Nanobody variants against a Nocardioides Rieske subunit

This site on the Rieske iron-sulfur subunit of the Nocardioides cytochrome bc1 complex poses a mixed chemical problem. Hydrophobic strands lie beside charged helical residues and loops containing glycine and proline, so a binder has to cover greasy surface without leaving polar groups buried and unpaired. All structures and binding outcomes here are computational predictions, and none comes from an assay.

Target sequence: MSESRITRRKVVTGTAVTVVGGPLLAACGGSGDSGSGSEPTGNGPLIATAEVPVGGGVIVADRNLVATQPTKGTFKVFSSTCPHQGCPVTKVVDGTIDCPCHGSRFSIEDGSATQGPATDPLTEVPFKVTGGEIVPS

Starting nanobody (VHH): EVQLVESGGGLVQAGGSLRLSCAASGFSVGYRNMYWYRQAPGKQRVVVASIEINGSTKYSNSVKGRFTISRDNAKNTVYLQMNSLKPEDTAVYYCARLLIVFGENVYHWGQGTQVTVSS

Predicted structure:
């Protein structure tokens, strides 16, 4: 029988992102630049270490990264881009990071391909843990 | 612990304006895409606006031209300026952050703030 009976007390599943259609893009006045808020991009905190499951990981899709914790206190960061054909990985389960497009799977430990068609590993991303947060270098 | 606290809702006449705030703690709003959703009574929660890490903004067709999402990274706060409000904008408004955990979209929501637009 499955081990965890889904004790995701904080998870609000079923609050589906209702399709806010394609015309959602290209905001009015967007070029006018509220953009002073975007200057710290790509090199700031990714996720708190407390948010990364032991034996699992969290995909931070808007940063194109996945953070894993293979054993307690040991973290890894990988690109979430599958090397086979560039699809984003979509889940971390049973010790692997899974790409949905063609079924490739990668180890949460080192990003190595454990199931093809991909043969190259996920790109490892250097990081530091600062103040309880994973910060890509 | 991650928290999002929405405020600024209330009762307003049609054609009026409100500015919603979403104070975040436990993460930095400047390093994540952030969203405003709303939920009218008996309806699904739907996205109305988003702001990407790079500052790009997007809006649903129903609010485009009337609503503006912004953020202040120094205050770790996301805003929704709502102008030309209509009765159909009546809803609870939620600020959100998205992660993927165990293959599922996990939204971190605030408690929401009620907006009521009277005719």
């Amino acid at each position: 029988m499955s081990e965890s009976r889904i004790t995701r007390r904080k998870v609000v599943t079923g609050t589906a992102v209702t399709v806010v259609g394609g015309p959602l893009l290209a905001a009015c006045g967007g070029s006018g630049d509220s953009g002073s808020g975007s200057e710290p991009t790509g090199n700031g905190p990714l996720i708190a270490t407390a948010e990364v499951p032991v034996g699992g990981g969290v995909i931070v899709a808007d940063r194109n990264l996945v953070a894993t914790q293979p054993t307690k206190g040991t973290f890894k960061v990988f690109s979430s881009t599958c090397p086979h054909q560039g699809c984003p990985v979509t889940k971390v389960v049973d010790g692997t990071i899974d790409c949905p497009c063609h079924g490739s799977r990668f180890s949460i430990e080192d990003g190595s391909a454990t199931q093809g068609p991909a043969t190259d590993p996920l790109t490892e991303v250097p990081f530091k843990v600062t103040g309880g947060e994973i910060v890509p270098s | 612990e991650v928290q999002l606290v929405e405020s600024g809702g209330g009762l307003v006449q049609a054609g009026g304006s409100l500015r919603l705030s979403c104070a975040a703690s436990g993460f930095s709003v400047g390093y994540r895409n952030m969203y405003w959703y709303r939920q009218a009574p008996g309806k699904q929660r739907v996205v109305v606006a988003s702001i990407e890490i790079n500052g790009s903004t997007k809006y649903s067709n129903s609010v485009k031209g009337r609503f503006t999402i912004s953020r202040d990274n120094a205050k770790n706060t996301v805003y929704l300026q709502m102008n030309s409000l209509k009765p159909e904008d009546t809803a609870v408004y939620y600020c959100a952050r998205l992660l993927i955990v165990f293959g599922e979209n996990v939204y971190h929501w605030g408690q929401g703030t009620q907006v009521t637009v009277s005719s």

Numbering is sequential along each chain, with no antibody scheme applied. Substitutions are always in the binder, and the residues they contact are the target's. Each mutant is made from the best design so far and compared with it.

F102G removes a CDR3 phenyl ring that rests on target P53. The mutant is predicted to bind far more tightly than the start. The pose shifts, and G102 lies at the edge of contact with target G57, V92 and V93. Glycine's small size or backbone freedom may let the loop settle against these strands. F102G is carried forward.

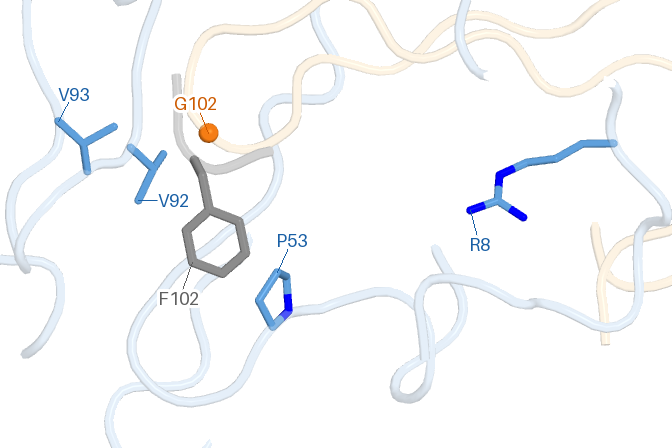
F102G, with the old side chain in gray, the new residue in orange, and target R8, P53, V92 and V93 in blue. Each close-up shows one of several predicted models, with close polar atoms joined by dashes; some don't hold up in repeat predictions, and the text doesn't count them.

F27L/G103I changes CDR1 F27, which grazes target E133, and CDR3 G103, which grazes T90, K91 and V92. Following these substitutions, the binder is expected to bind less tightly. L27 stays near E133 and I103 leans on K91, but in a different pose. A branched side chain may crowd the CDR3 turn, though either substitution could be responsible.

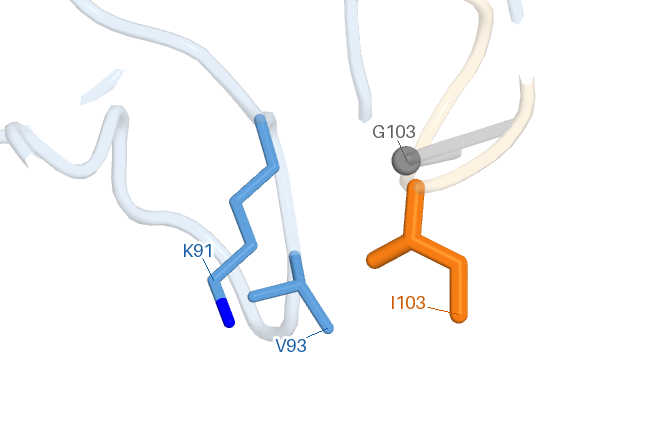
G103I beside target K91 and V93, with the old binder laid onto the new pose.

Y31V replaces the CDR1 tyrosine lying against target G44 and P45. With valine in place, the target is engaged far worse in the model. No reliable pose emerges. A flat ring suits the exposed backbone of glycine and the ring of proline, and valine is probably too short to cover them.

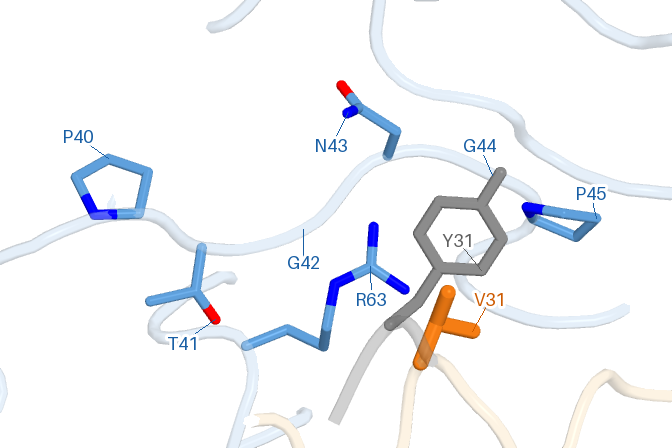
Y31V beside target P40 through P45 and R63.

F27R/Y59L alters F27, marginally in contact with target E133, and CDR2 Y59, which has no steady partner. This mutant is predicted to bind far less strongly. The pose shifts, R27 only brushes P45 and E133, and L59 finds no partner either. These contacts do not explain so large a loss.

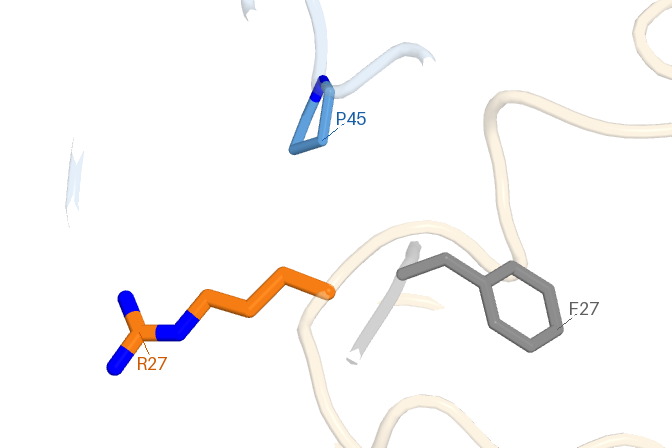
F27R near target P45, with the old binder laid onto the new pose.

Y31S/N33D changes the tyrosine on target G44 and P45 along with CDR1 N33, which sits against D62 and makes a backbone hydrogen bond to it. Computed binding is far looser. The binder cannot be placed with confidence. Losing the ring and bringing a carboxylate close to D62 are both plausible causes.

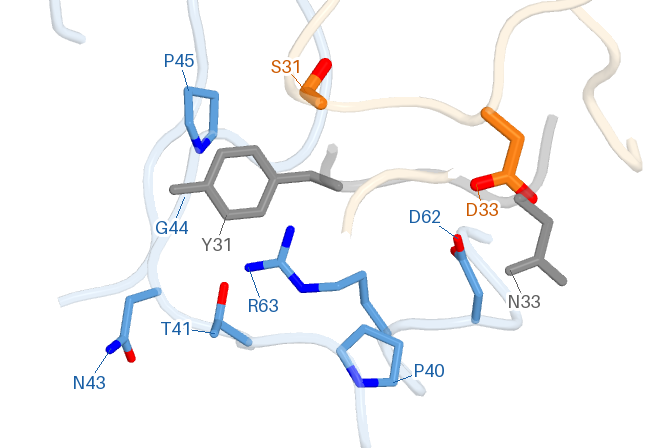
Y31S/N33D with target N43, G44, P45, D62 and R63.

L98I/G102H alters two CDR3 residues: L98, with no steady contact, and G102, just touching target G57, V92 and V93. After this change, the binder is expected to hold far less tightly. H102 skims K91 and V92 in a shifted pose. A ring at 102 may again be too bulky, although L98I could contribute.

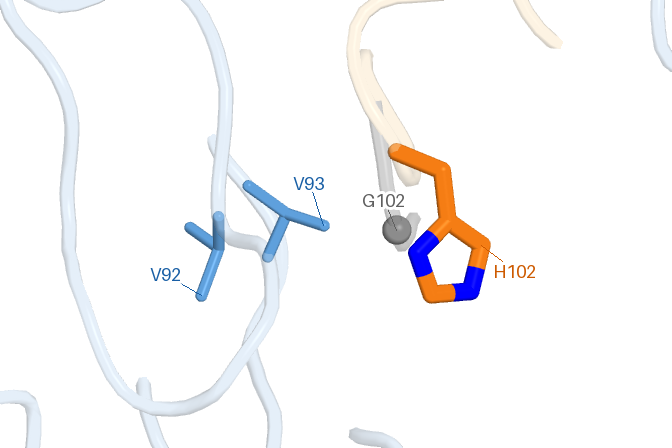
G102H beside target V92 and V93.

R32F/Y107R replaces CDR1 R32, which lies against target V60 and forms a salt bridge with D62, and CDR3 Y107, which has no steady contact. With both in place, predicted engagement is far worse. There is no dependable pose. Phenylalanine cannot pair with D62, a likely cost that is not separated here from that of Y107R.

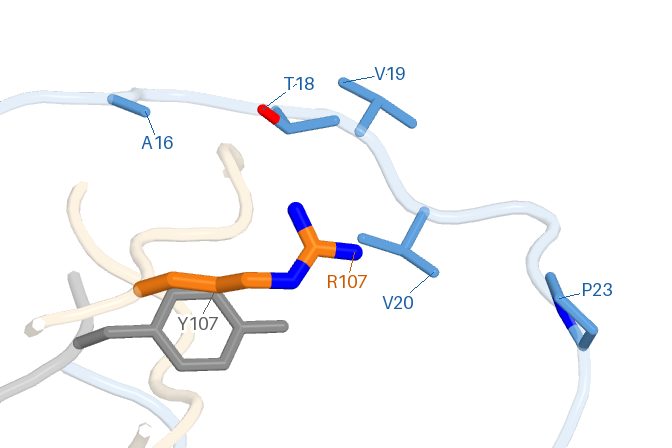
Y107R with target A16, T18, V19, V20 and P23.

R32Y changes only the arginine that meets target V60 and D62. The mutant is modelled as binding far less strongly. No pose is convincing. This isolates R32, and suggests that a ring with a hydroxyl cannot replace a flexible chain ending in a positive charge.

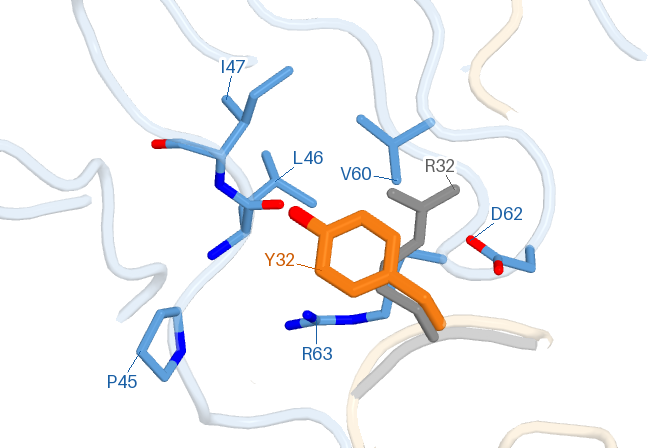
R32Y laid onto the earlier pose, near target I47, V60, D62 and R63.

L99R replaces the CDR3 leucine nestled against target I47 and V58. The prediction is far looser binding. The pose is unresolved. Arginine probably brings charge onto a hydrophobic patch, where shedding its water is costly.

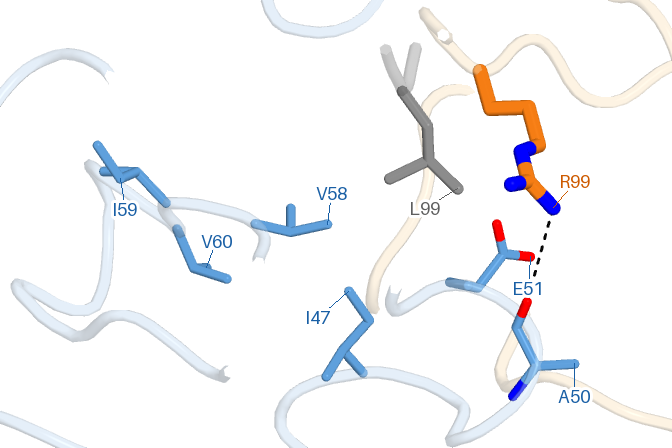
L99R with target I47, E51, V58 and V60.

Y31D puts an acid in place of the ring on target G44 and P45. Following Y31D, the binder is expected to bind far less tightly. It has no well-defined placement. A short, strongly hydrated side chain seems a poor cover for this loop.

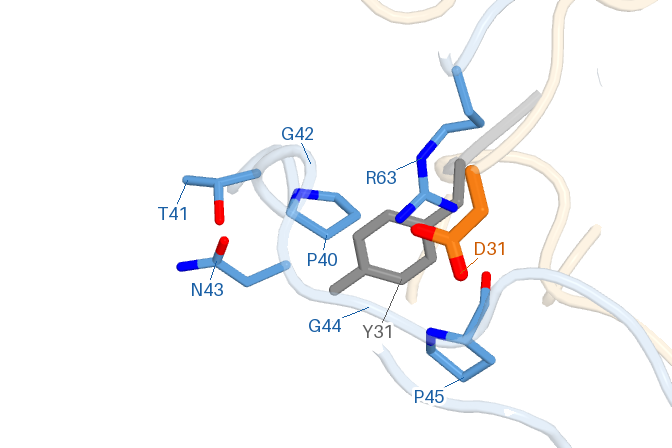
Y31D laid onto the earlier pose, beside target P40 through P45 and R63.

K58Y/I100K changes CDR2 K58, without a steady partner, and CDR3 I100, which meets target I59 through both packing and a hydrogen bond between backbones. With this pair in place, the model engages the target far worse. No reliable pose is found. Lysine could make the same backbone bond, so the loss may lie in isoleucine's hydrophobic, strand-favoring shape, or in K58Y.

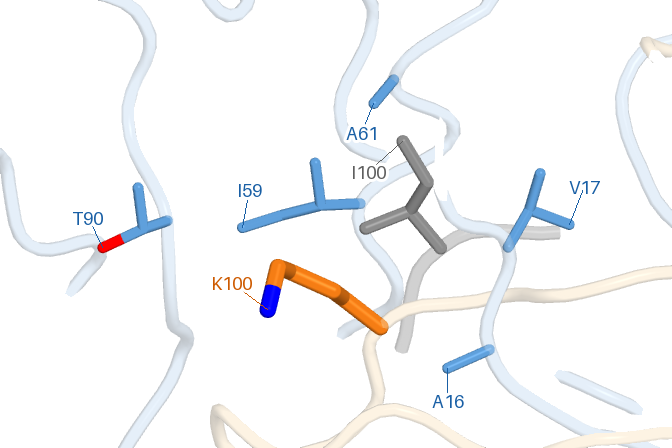
I100K with target A16, V17, I59, A61 and T90.

Y31N swaps the tyrosine on target G44 and P45 for a small amide. This mutant is predicted to bind far less strongly. In a shifted pose, N31 hydrogen bonds to the backbone of target N43, while binder L99 gains target V60 and binder H108 gains target V12. These additions apparently do not repay the lost ring packing.

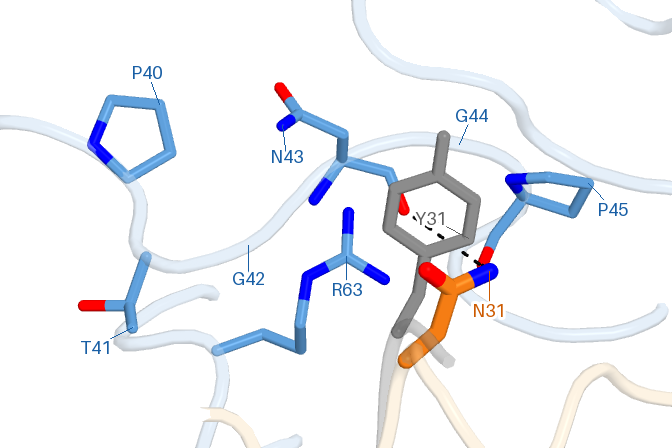
Y31N beside target P40 through P45 and R63.

N33Y/T57S changes N33, against target D62, and CDR2 T57, which brushes G32. Computed binding comes out far looser. Y33 keeps the packing and backbone bond to D62, S57 has no steady contact, and the pose shifts. The ring may fit awkwardly, but the contacts give no clear explanation.

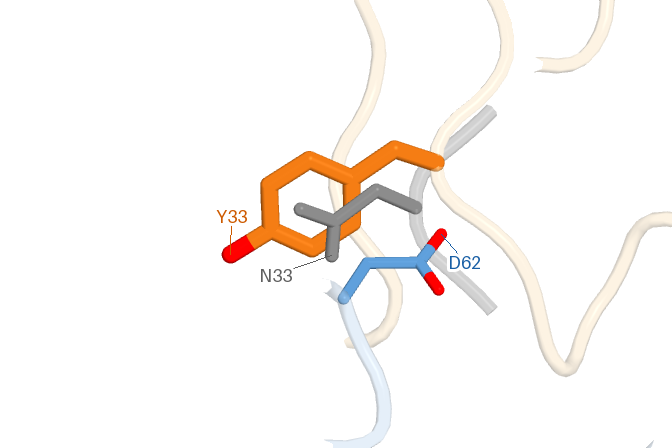
N33Y beside target D62.

N33R/T57A changes the same asparagine on target D62 and threonine near G32. Following these substitutions, the binder is expected to bind more tightly. R33 keeps both D62 interactions, A57 has no steady partner, and a shift in pose brings binder V101 onto target P53. Positive charge may suit the acidic neighborhood, although R33 shows no salt bridge and T57A could share the credit. Both are carried forward with F102G.

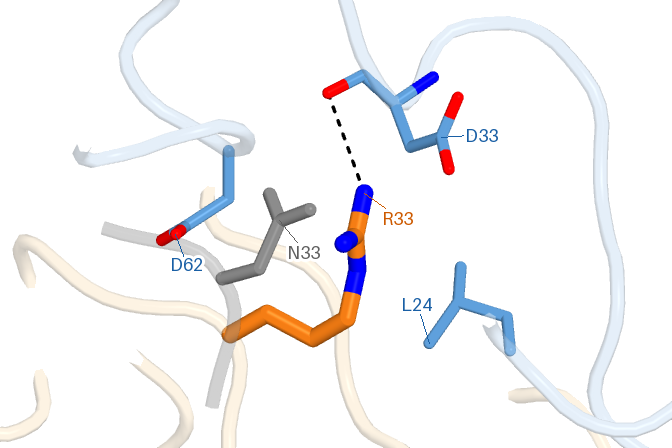
N33R with target L24, D33 and D62.

R32Y/R97Y replaces R32, on target V60 and D62, and CDR3 R97, which forms a salt bridge with E51. With two tyrosines in place, predicted engagement is far worse than for the best design so far. No trustworthy pose results. Both arginines lose their charge, but R32Y was damaging alone, so the cost of R97Y is unknown.

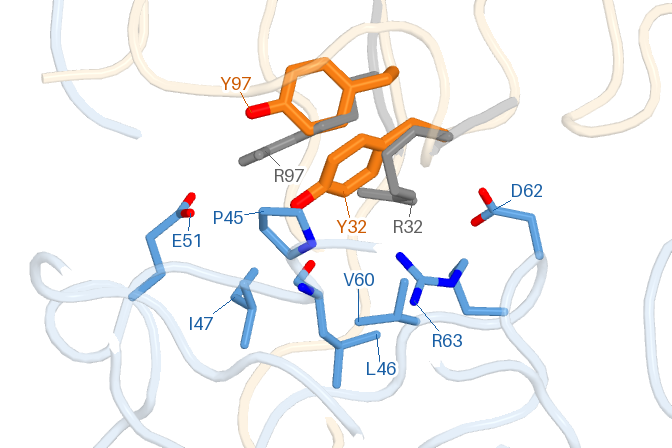
R32Y/R97Y laid onto the earlier pose, with target I47, E51, V60 and D62.

R33A/H108R alters R33, against target D62, and CDR3 H108, now resting on V12. The mutant is computed to bind far less strongly. Its placement is uncertain. Removing a cation near D62 and adding one beside a valine could each be unfavorable.

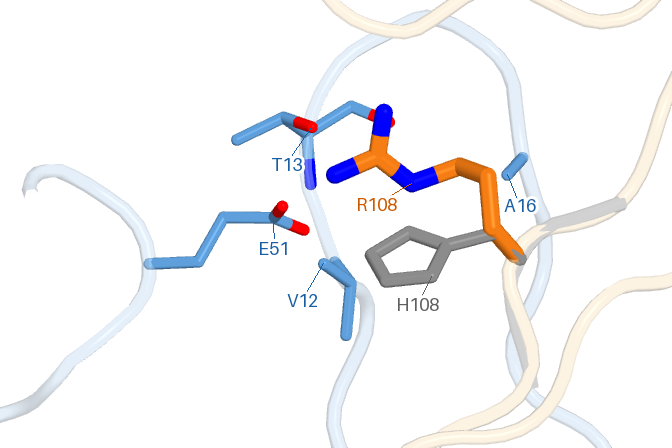
H108R laid onto the earlier pose, near target V12, T13, A16 and E51.

R33K exchanges the arginine on target D62 for lysine. Predicted binding is about on par with the best design so far. K33 keeps the D62 contacts, and in a shifted pose binder V47 meets target A26 while the backbone of binder W109 hydrogen bonds to that of target A16. Either long cation seems acceptable here. R33 is retained.

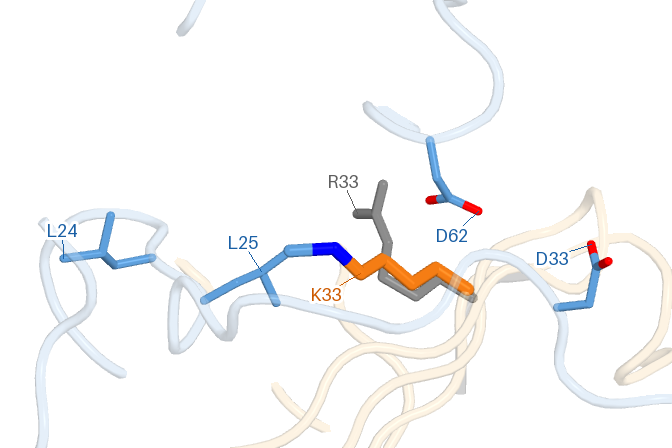
R33K with target L24, L25, D33 and D62.

R32Y/I53S replaces R32, on target V60 and D62, and CDR2 I53, which lies against D62 and R63. After these substitutions, the binder is expected to hold far less tightly. No clear pose appears. Losing R32 may be explanation enough, leaving the effect of the smaller serine unresolved.

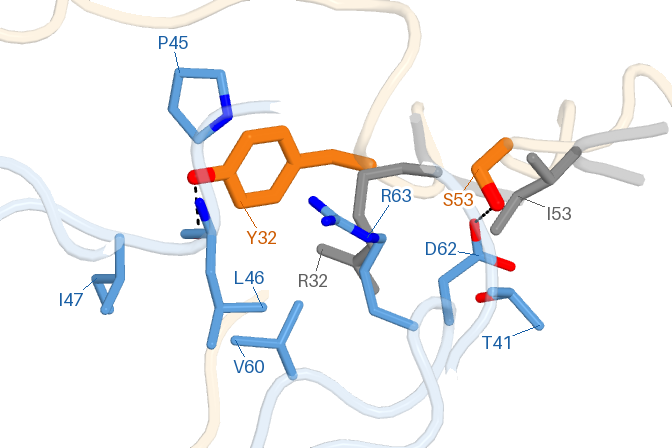
R32Y/I53S with target P45, V60, D62 and R63.

The best design overall is N33R/T57A/F102G, predicted to bind far better than the start, with a confidently modelled interface.

Its sequence: EVQLVESGGGLVQAGGSLRLSCAASGFSVGYRRMYWYRQAPGKQRVVVASIEINGSAKYSNSVKGRFTISRDNAKNTVYLQMNSLKPEDTAVYYCARLLIVGGENVYHWGQGTQVTVSS

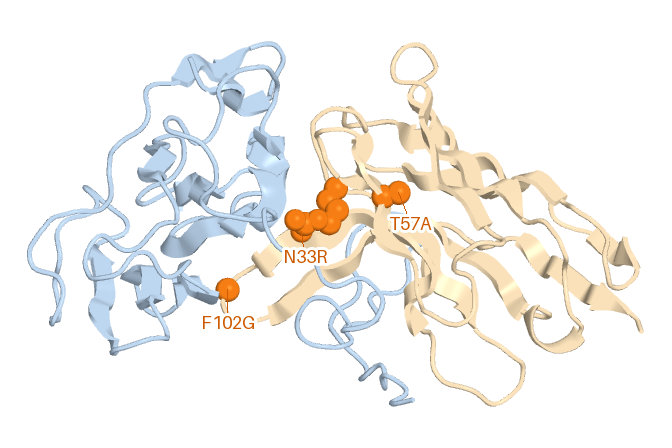
The whole final complex, with the target pale blue, the binder pale orange and N33R/T57A/F102G as orange spheres.

The predictions favor a binder whose CDR3 lies closely along the target's strands. Hydrophobic L99, I100 and V101 cover target I47, V58, I59 and P53, while the backbones of I100 and G102 hydrogen bond to those of target I59 and V92. Glycine is preferred at 102. In CDR1, the models favor tyrosine at 31 over target N43, G44 and P45, arginine at 32 to pair with D62, and arginine or lysine at 33.

Around this core, binder R97 pairs with target E51, binder I53 rests on target D62 and R63, and binder residues 106 to 109 cover target V12 and V19, though no single substitution tests these contacts. The predictions argue against shrinking Y31, trading R32 for an aromatic residue and putting charge at L99. Less directly, they also discourage charge at I100 and bulk in the glycine turn at 102 and 103.